Nanobody mutations at the surface of ClpS

The target was the ATP-dependent Clp protease adaptor ClpS from Planctomycetota: MSDNAQKGSQQVDTRTEVAVATAPAPEQVEPRHLPQYRVILHNDDNNTFEHVILTIIQLTTLNETDAVQRTIEAHETGCALLLVTHKERAELYVEQFQSASLTVTIEPVE

The starting nanobody, numbered sequentially along its chain, was: QVQLQQSGGGLVQAGGSLRLSCAASGRTFLVFSMGWFRQAPGKEREFVGGIIWYDGRTTYADSVRGRFTISRDDAKATVYLQMNSLKPEDTAVYYCATRSGLEIPRSGERYSIWGQGTQVTVSS

Predicted structure:
């Protein structure tokens, strides 16, 4: 009973024999563009550059050169943009970095 | 993680030149600055000079300024110490060292990884 909150937005699967009387649910219209979110690394004085760089490489697709550059930028300016992605992935980045004791925030691109 | 291998020392006459090499291996993208130090018999280790890896900025101790030059080769992950106009007082064991930071401290205690040392002997 606690797990059925998702019924209202579910795509109708036409393989189901349950509801022949209605046309299949309209195909879900995907947005023409998904909202984009910036994923921003913040400087901290508690973590080594090694830890920050290796975490960026582990969690993102940034290569070594870019991870180094972002780490230096965050140190020198206070923050650095890591990447831009859709909201759900950006929120996952926040959680993944927090698990590594690093501070990442997200903001909409608009 | 990072290891430093030195080479290029030896015996040279006063007024001569030598080039020391310090090659980094392992996770070389973690090398941010490289310092050169030297220790003569019976003396404390002293700073010689250093380089910031990503922009090439260098600094030197006053005693070697104008005679020694630090450069790097990114492809080989190697830093060089070119020593010109050598004097007997330059005789020492030379060490390279690296740290994960954006400064070139003149105190060796600020460096975490050290090369094995290279003897330089300058005869008069």
């Amino acid at each position: 009973m606690s797990d059925n909150a998702q019924k209202g937005s579910q795509q109708v699967d036409t393989r189901t024999e349950v509801a022949v009387a209605t046309a299949p649910a309209p195909e879900q219209v995907e947005p023409r563009h998904l909202p984009q979110y910036r994923v921003i690394l913040h400087n901290d004085d508690n973590n080594t550059f090694e830890h920050v760089i290796l975490t960026i490489i582990q969690l993102t697709t940034l290569n070594e050169t870019d991870a180094v550059q972002r780490t230096i930028e965050a140190h020198e300016t206070g923050c650095a943009l890591l990447l831009v992605t859709h909201k759900e992935r950006a929120e996952l980045y926040v959680e993944q970095f927090q698990s590594a004791s690093l501070t990442v925030t997200i903001e909409p691109v608009e | 993680q990072v290891q430093l291998q030195q080479s290029g020392g030896g015996l040279v006459q006063a007024g001569g030149s030598l080039r020391l090499s310090c090659a980094a291996s392992g996770r070389t993208f973690l090398v941010f600055s490289m310092g050169w130090f030297r220790q003569a018999p019976g003396k404390e280790r002293e700073f010689v000079g250093g380089i910031i890896w990503y922009d090439g900025r260098t600094t030197y101790a006053d005693s070697v300024r104008g005679r020694f030059t630090i450069s790097r080769d990114d492809a080989k992950a190697t830093v060089y110490l070119q020593m010109n106009s050598l004097k007997p007082e330059d005789t020492a064991v030379y060490y390279c060292a690296t740290r994960s930071g954006l400064e070139i401290p003149r105190s060796g205690e600020r460096y975490s990884i050290w090369g094995q040392g290279t003897q330089v002997t300058v005869s008069s």

Every structure and binding outcome described here was predicted by computation, and none was measured.

The first candidate put glycine in place of Arg27, histidine in place of Phe29 and leucine in place of Phe32 in the binder's CDR1 loop. It was less likely to bind, by the model, and had no reliable placement. Phe29 had rested against the target's Ile53, Leu54, Ile57, Glu64 and Val68, and Phe32 against its Phe49, Ile53, Val68 and Ile72. Polar histidine may have suited this largely hydrophobic helical surface poorly.

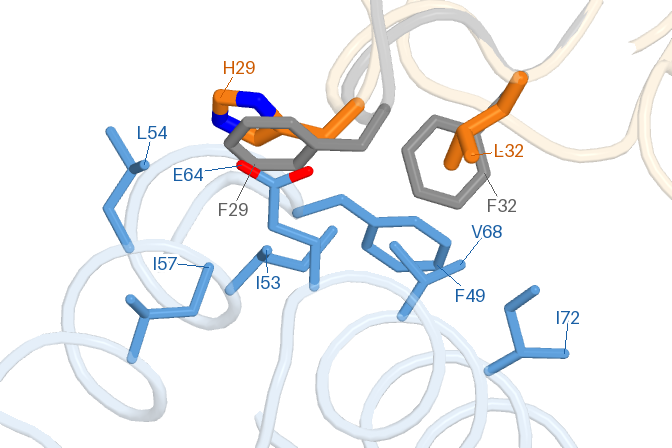
Histidine at binder position 29 and leucine at 32, overlaid on the earlier pose, with old side chains gray, new ones orange and target residues, including Phe49, Ile53 and Val68, blue. These views use one predicted model apiece and draw its polar contacts as dashes; the description keeps to bonds found in a majority of the models.

Proline in place of Gly108, in CDR3, left predicted binding about the same. Neither residue made a lasting contact with ClpS, and the starting design remained the running best.

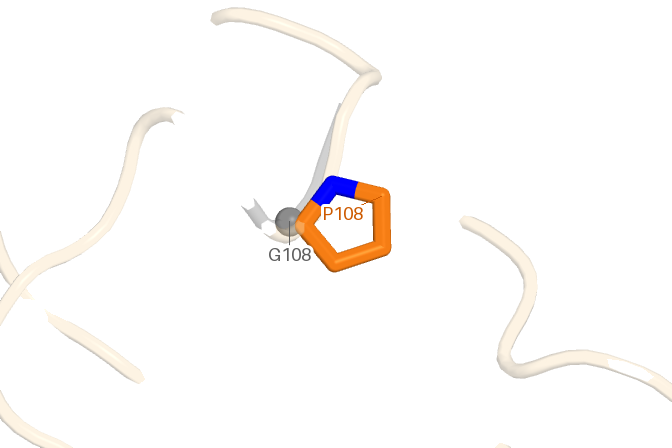
Proline in place of binder Gly108, with no target residue close enough to draw.

With tryptophan in place of Phe32, the nanobody was predicted to bind more weakly and could not be positioned with confidence. The larger ring may have been too bulky for the space phenylalanine filled among the target's Phe49, Ile53, Val68 and Ile72.

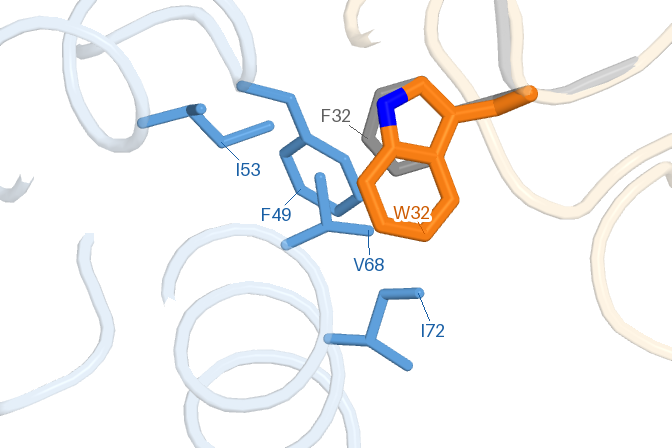
Tryptophan in place of binder Phe32, overlaid on the earlier pose beside target Phe49, Ile53, Val68 and Ile72.

Isoleucine in place of Leu102, in CDR3, was about as likely to bind, by the model, and was not kept. Leucine had touched the target's Phe49, Ile72 and His75. Its isomer no longer reached Ile72, suggesting that this contact was dispensable.

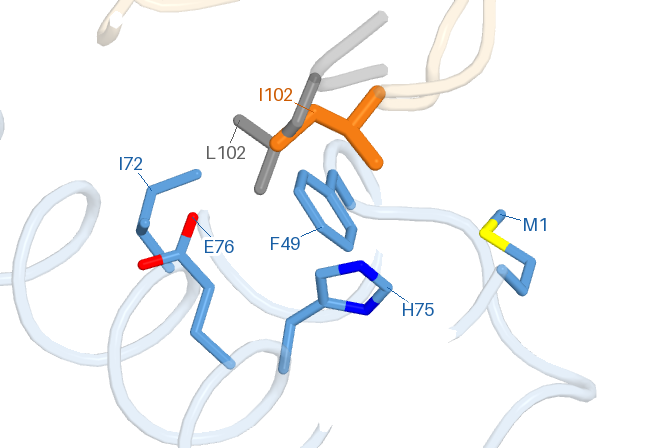
Isoleucine in place of binder Leu102, near target Phe49, Ile72 and His75.

The next candidate combined histidine in place of Tyr54 and asparagine in place of Asp55, in CDR2, with glutamate in place of Gly101 and proline in place of Leu102, in CDR3. It was predicted to bind more tightly and became the running best. Histidine, another polar ring, preserved tyrosine's packing against target Ile72 and its hydrogen bond to target Glu76. The binder's Asn55 made no steady contact, its Glu101 grazed target Phe49, and its Pro102 leaned on that ring alone. These contacts did not explain the gain, and no one mutation could be credited.

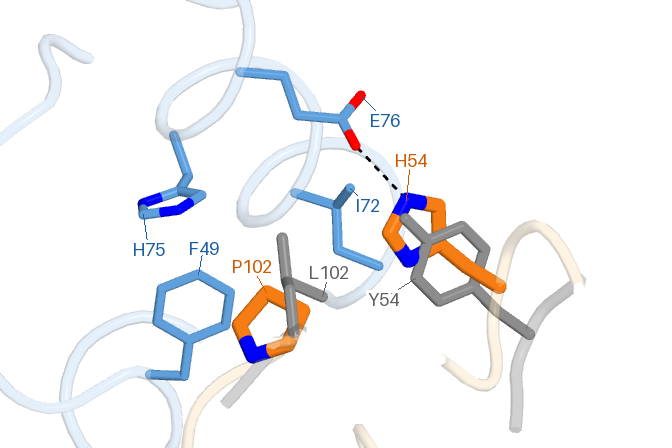
Proline at binder position 102 and histidine at 54, with target Phe49, Ile72, His75 and Glu76.

Isoleucine in place of Leu30, in CDR1, made the design far less likely to bind, by the model. Leucine had lain against target Glu50, and no dependable pose emerged without it. Since both side chains are hydrophobic and equal in size, isoleucine's branching next to the backbone was a plausible cause.

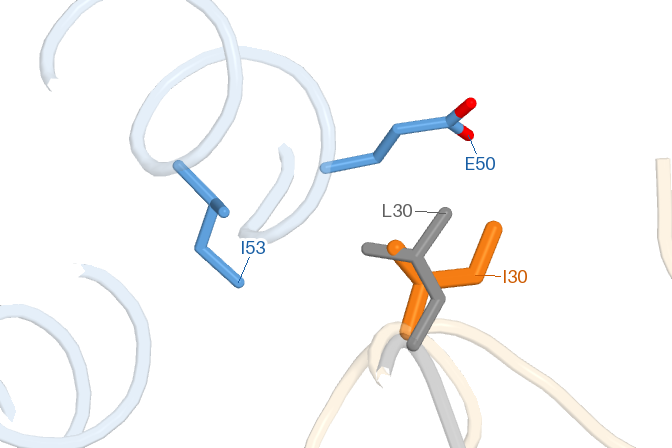
Isoleucine in place of binder Leu30, beside target Glu50 and Ile53.

A candidate with lysine in place of Arg27, histidine in place of Phe29 and tryptophan in place of Pro102 was predicted to bind far more weakly, and its position was uncertain. Arg27 had only brushed the target's Glu50 and Leu54. Likelier causes were the loss of Phe29's broad hydrophobic contact or crowding where proline had met target Phe49.

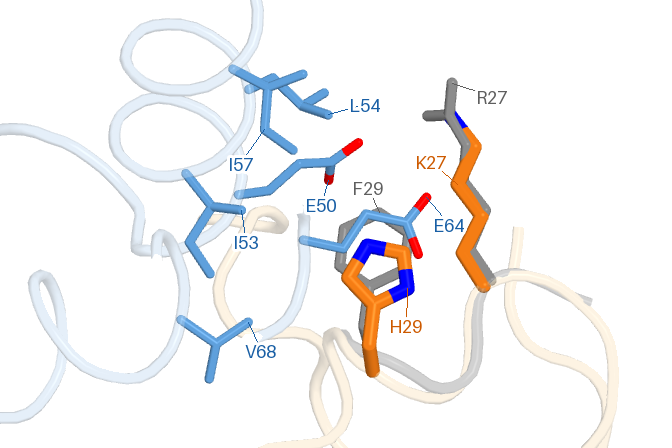
Histidine at binder position 29 and lysine at 27, overlaid on the earlier pose near target Glu50, Leu54 and Ile57.

Lysine in place of Phe29, valine in place of Ser100 and phenylalanine in place of Glu101 also gave much weaker predicted binding, with no convincing complex. The two CDR3 residues had only skimmed target Phe49. Lysine brought a charge to the position facing the target's Ile53, Ile57 and Val68, which was probably costly, though it was not tested alone.

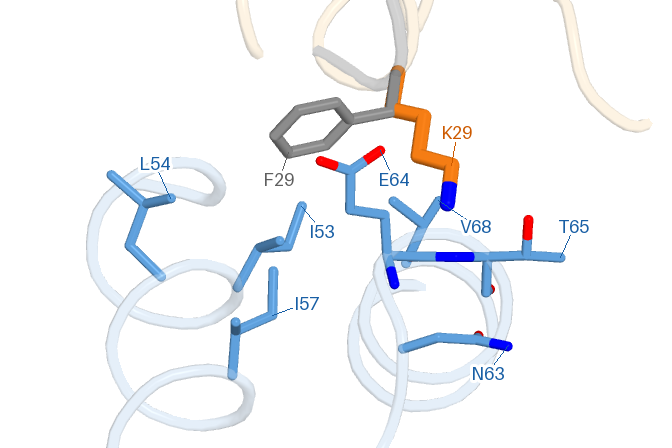
Lysine in place of binder Phe29, overlaid on the earlier pose near target Ile53, Ile57, Glu64 and Val68.

With valine in place of His54, the nanobody was less likely to bind, by the model, and lacked a trustworthy pose. Valine's short, nonpolar side chain could not reproduce the hydrogen bond to target Glu76 and may have fallen short of target Ile72, whereas histidine and tyrosine had each made both contacts.

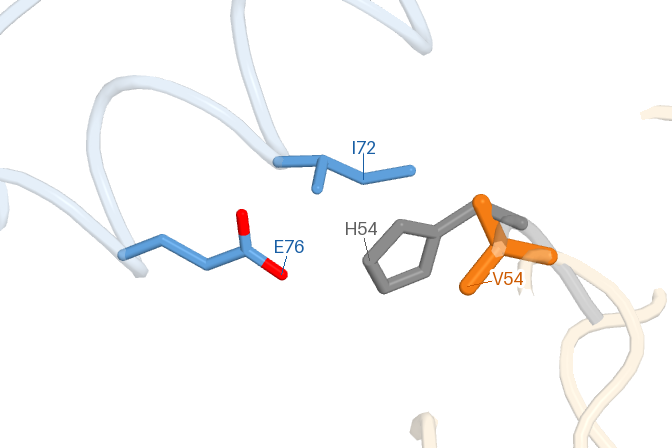
Valine in place of binder His54, beside target Ile72 and Glu76.

Glutamine in place of Glu101, valine in place of Ile104 and proline in place of Gly108, all in CDR3, produced a design predicted to bind far more tightly. It became the running best. Where glutamate had grazed target Phe49, glutamine hydrogen-bonded to that residue's backbone and settled against target Thr48. The binder's Leu30, Phe32 and Ser100 gained contacts with the target's Leu54, Glu50 and Thr48, respectively.

A neutral amide can donate a hydrogen bond and may be more comfortable than a carboxylate near the target's acidic Glu50. Still, the gain belonged to the set: the binder's Val104 and Pro108 had no steady target contact but could have shaped the loop, although the proline alone had earlier made little difference.

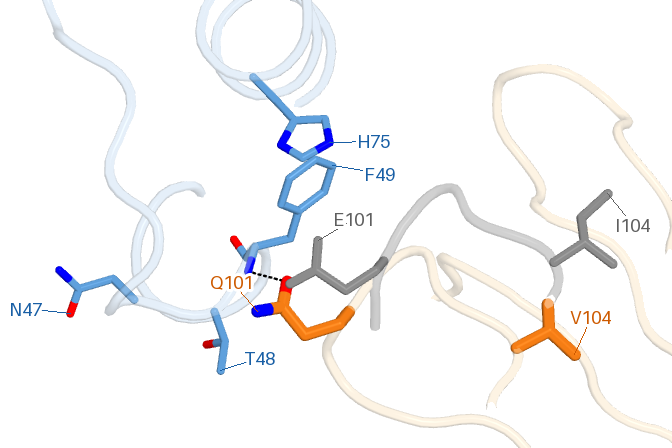
Glutamine at binder position 101 and valine at 104, with target Asn47, Thr48, Phe49 and His75.

Next came valine in place of Arg27, lysine in place of Leu30, glutamine in place of Ser100 and asparagine in place of Gln101. This candidate was far less likely to bind, by the model, and its placement was unresolved. Leu30 had met the target's Glu50 and Leu54, while Ser100 had nestled against its Thr48 and Glu50 and shared a backbone-to-backbone hydrogen bond with its Phe49. A charge at binder position 30, added bulk at 100 or a shorter reach at 101 could each have disturbed the fit.

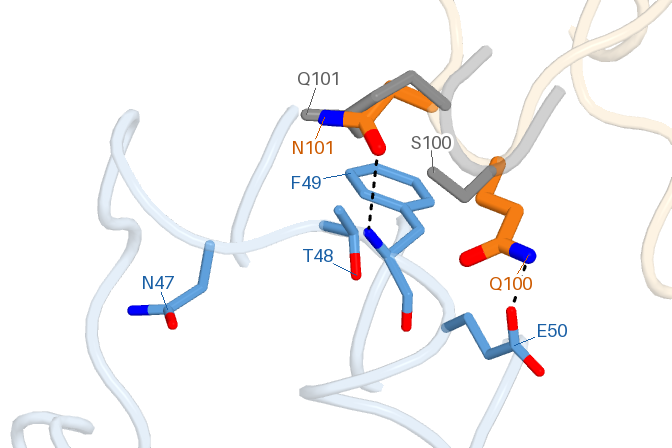
Glutamine at binder position 100 and asparagine at 101, with target Asn47, Thr48, Phe49 and Glu50.

On its own, leucine in place of Phe32 was predicted to bind more tightly, and it joined the running best. Phenylalanine had by then been touching the target's Phe49, Glu50 and Ile53, whereas leucine touched only Phe49. Binder Leu30 shifted from target Leu54 to Ile53, and binder Ser100 lost its contact with target Thr48 and its backbone hydrogen bond. The contacts did not account for the gain, though a smaller hydrophobic residue may have let CDR1 sit more easily. The result suggested that the first candidate had suffered from its other mutations, albeit in a different background.

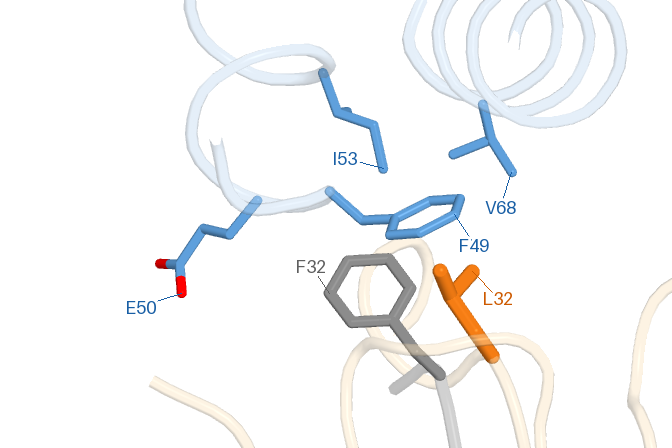
Leucine in place of binder Phe32, near target Phe49, Glu50, Ile53 and Val68.

Aspartate in place of Leu30 led to far weaker predicted binding and no credible pose. Leucine had covered the target's Glu50 and Ile53, so aspartate probably both removed hydrophobic packing and set one negative charge beside another.

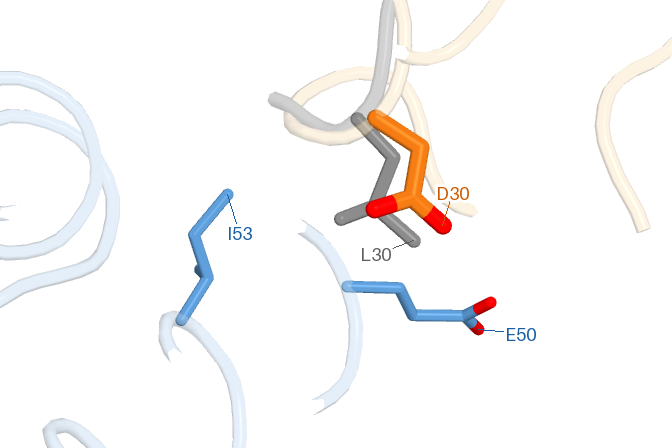
Aspartate in place of binder Leu30, beside target Glu50 and Ile53.

With serine in place of Arg27, valine in place of both Phe29 and Leu32, and asparagine in place of Pro102, the design was far less likely to bind, by the model. It could not be reliably placed. The valines probably fell short of the target surface that Phe29 and Leu32 had covered, and asparagine offered target Phe49 a more polar partner than proline.

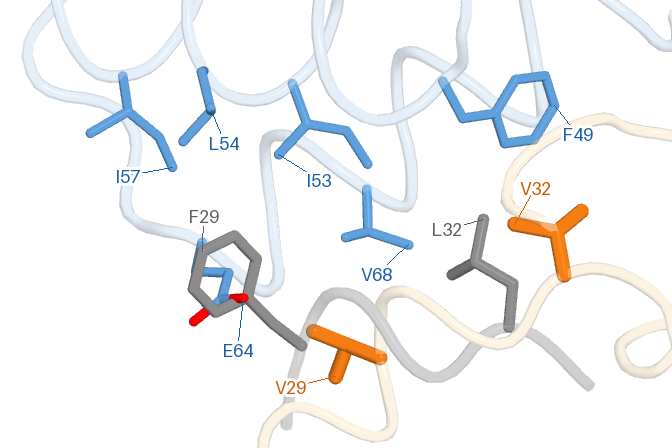
Valines at binder positions 29 and 32, near target Phe49, Ile53, Ile57 and Val68.

Another candidate carried histidine in place of Phe29, isoleucine in place of Leu32, methionine in place of His54 and tyrosine in place of Ser100. It was predicted to bind much more weakly, with no settled pose. It gave up both Phe29's hydrophobic ring and the hydrogen-bond partner of target Glu76 while altering two neighbours of target Phe49, so the causes could not be separated.

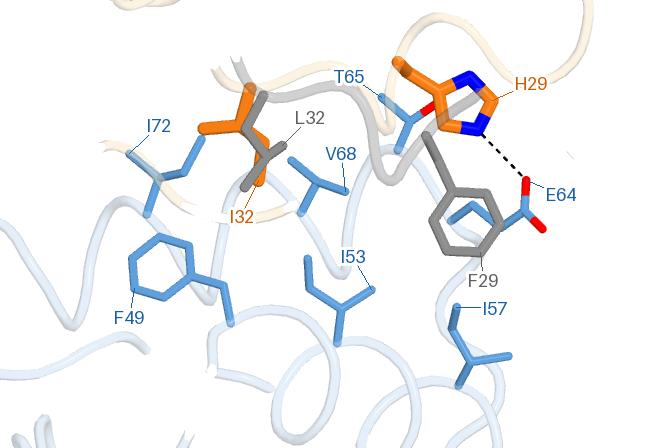
Histidine at binder position 29 and isoleucine at 32, near target Phe49, Ile53, Val68 and Ile72.

Proline in place of Arg27, tyrosine in place of Phe29 and phenylalanine in place of Leu30 made binding far less likely, by the model. Proline lost arginine's light contacts, and tyrosine kept phenylalanine's partners except target Leu54. Binder Phe30 reached that leucine along with the target's Glu50 and Ile53, and binder Ser100 gained packing and a hydrogen bond with target Glu50. These contacts did not explain so large a drop, though a partly buried hydroxyl or a strained loop may have contributed.

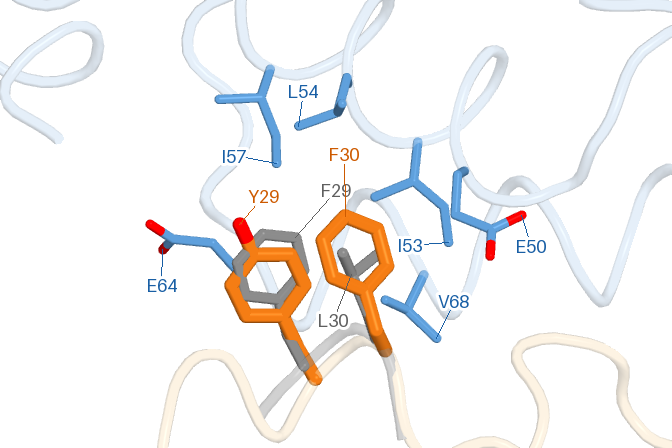
Tyrosine at binder position 29 and phenylalanine at 30, near target Glu50, Ile53, Leu54 and Ile57.

Arginine in place of Ser107, in CDR3, left predicted binding essentially unchanged and was not carried forward. Neither side chain engaged ClpS consistently.

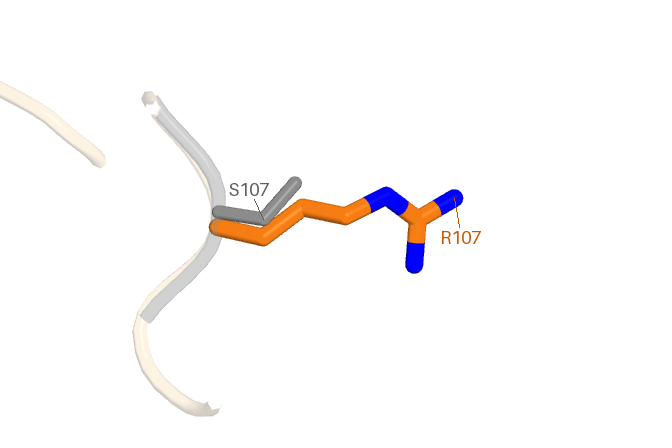
Arginine in place of binder Ser107, with no target residue close enough to draw.

The best design overall carried Leu32, His54, Asn55, Gln101, Pro102, Val104 and Pro108. It had a confidently modelled interface and was predicted to bind far more tightly than the start: QVQLQQSGGGLVQAGGSLRLSCAASGRTFLVLSMGWFRQAPGKEREFVGGIIWHNGRTTYADSVRGRFTISRDDAKATVYLQMNSLKPEDTAVYYCATRSQPEVPRSPERYSIWGQGTQVTVSS

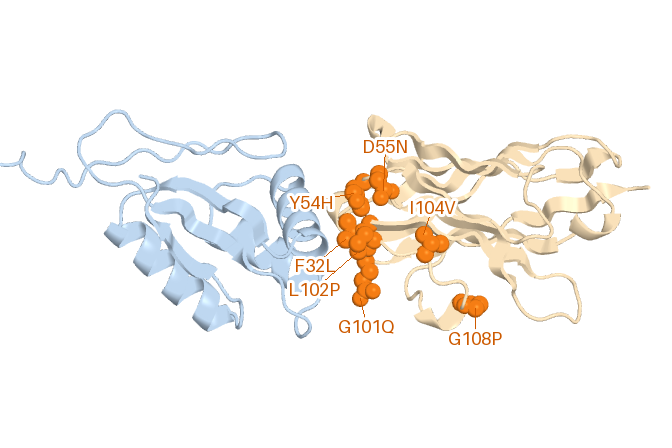
The final complex, with ClpS pale blue, the nanobody pale orange and side chains that differ from the start as orange spheres.

The predictions favored hydrophobic CDR1 residues against the ClpS helices: phenylalanine at binder position 29 on the target patch around Ile53, Leu54, Ile57 and Val68, leucine at 30 against target Glu50 and Ile53, and leucine at 32 against target Phe49. At binder position 54 they favored a polar ring that could rest on target Ile72 and hydrogen-bond to target Glu76. In CDR3, neutral glutamine at 101 and compact proline at 102 both ended up against target Phe49, though each arrived with other mutations.

The predictions disfavored isoleucine or aspartate at binder position 30, tryptophan at 32 and valine at 54. Every candidate that replaced the binder's Arg27, Phe29 or Ser100 also fared worse, always alongside other mutations, and of these Phe29 had the broadest contacts to preserve. Single mutations at binder positions 107 and 108 made little difference, and extra contacts alone were an unreliable guide to tighter predicted binding.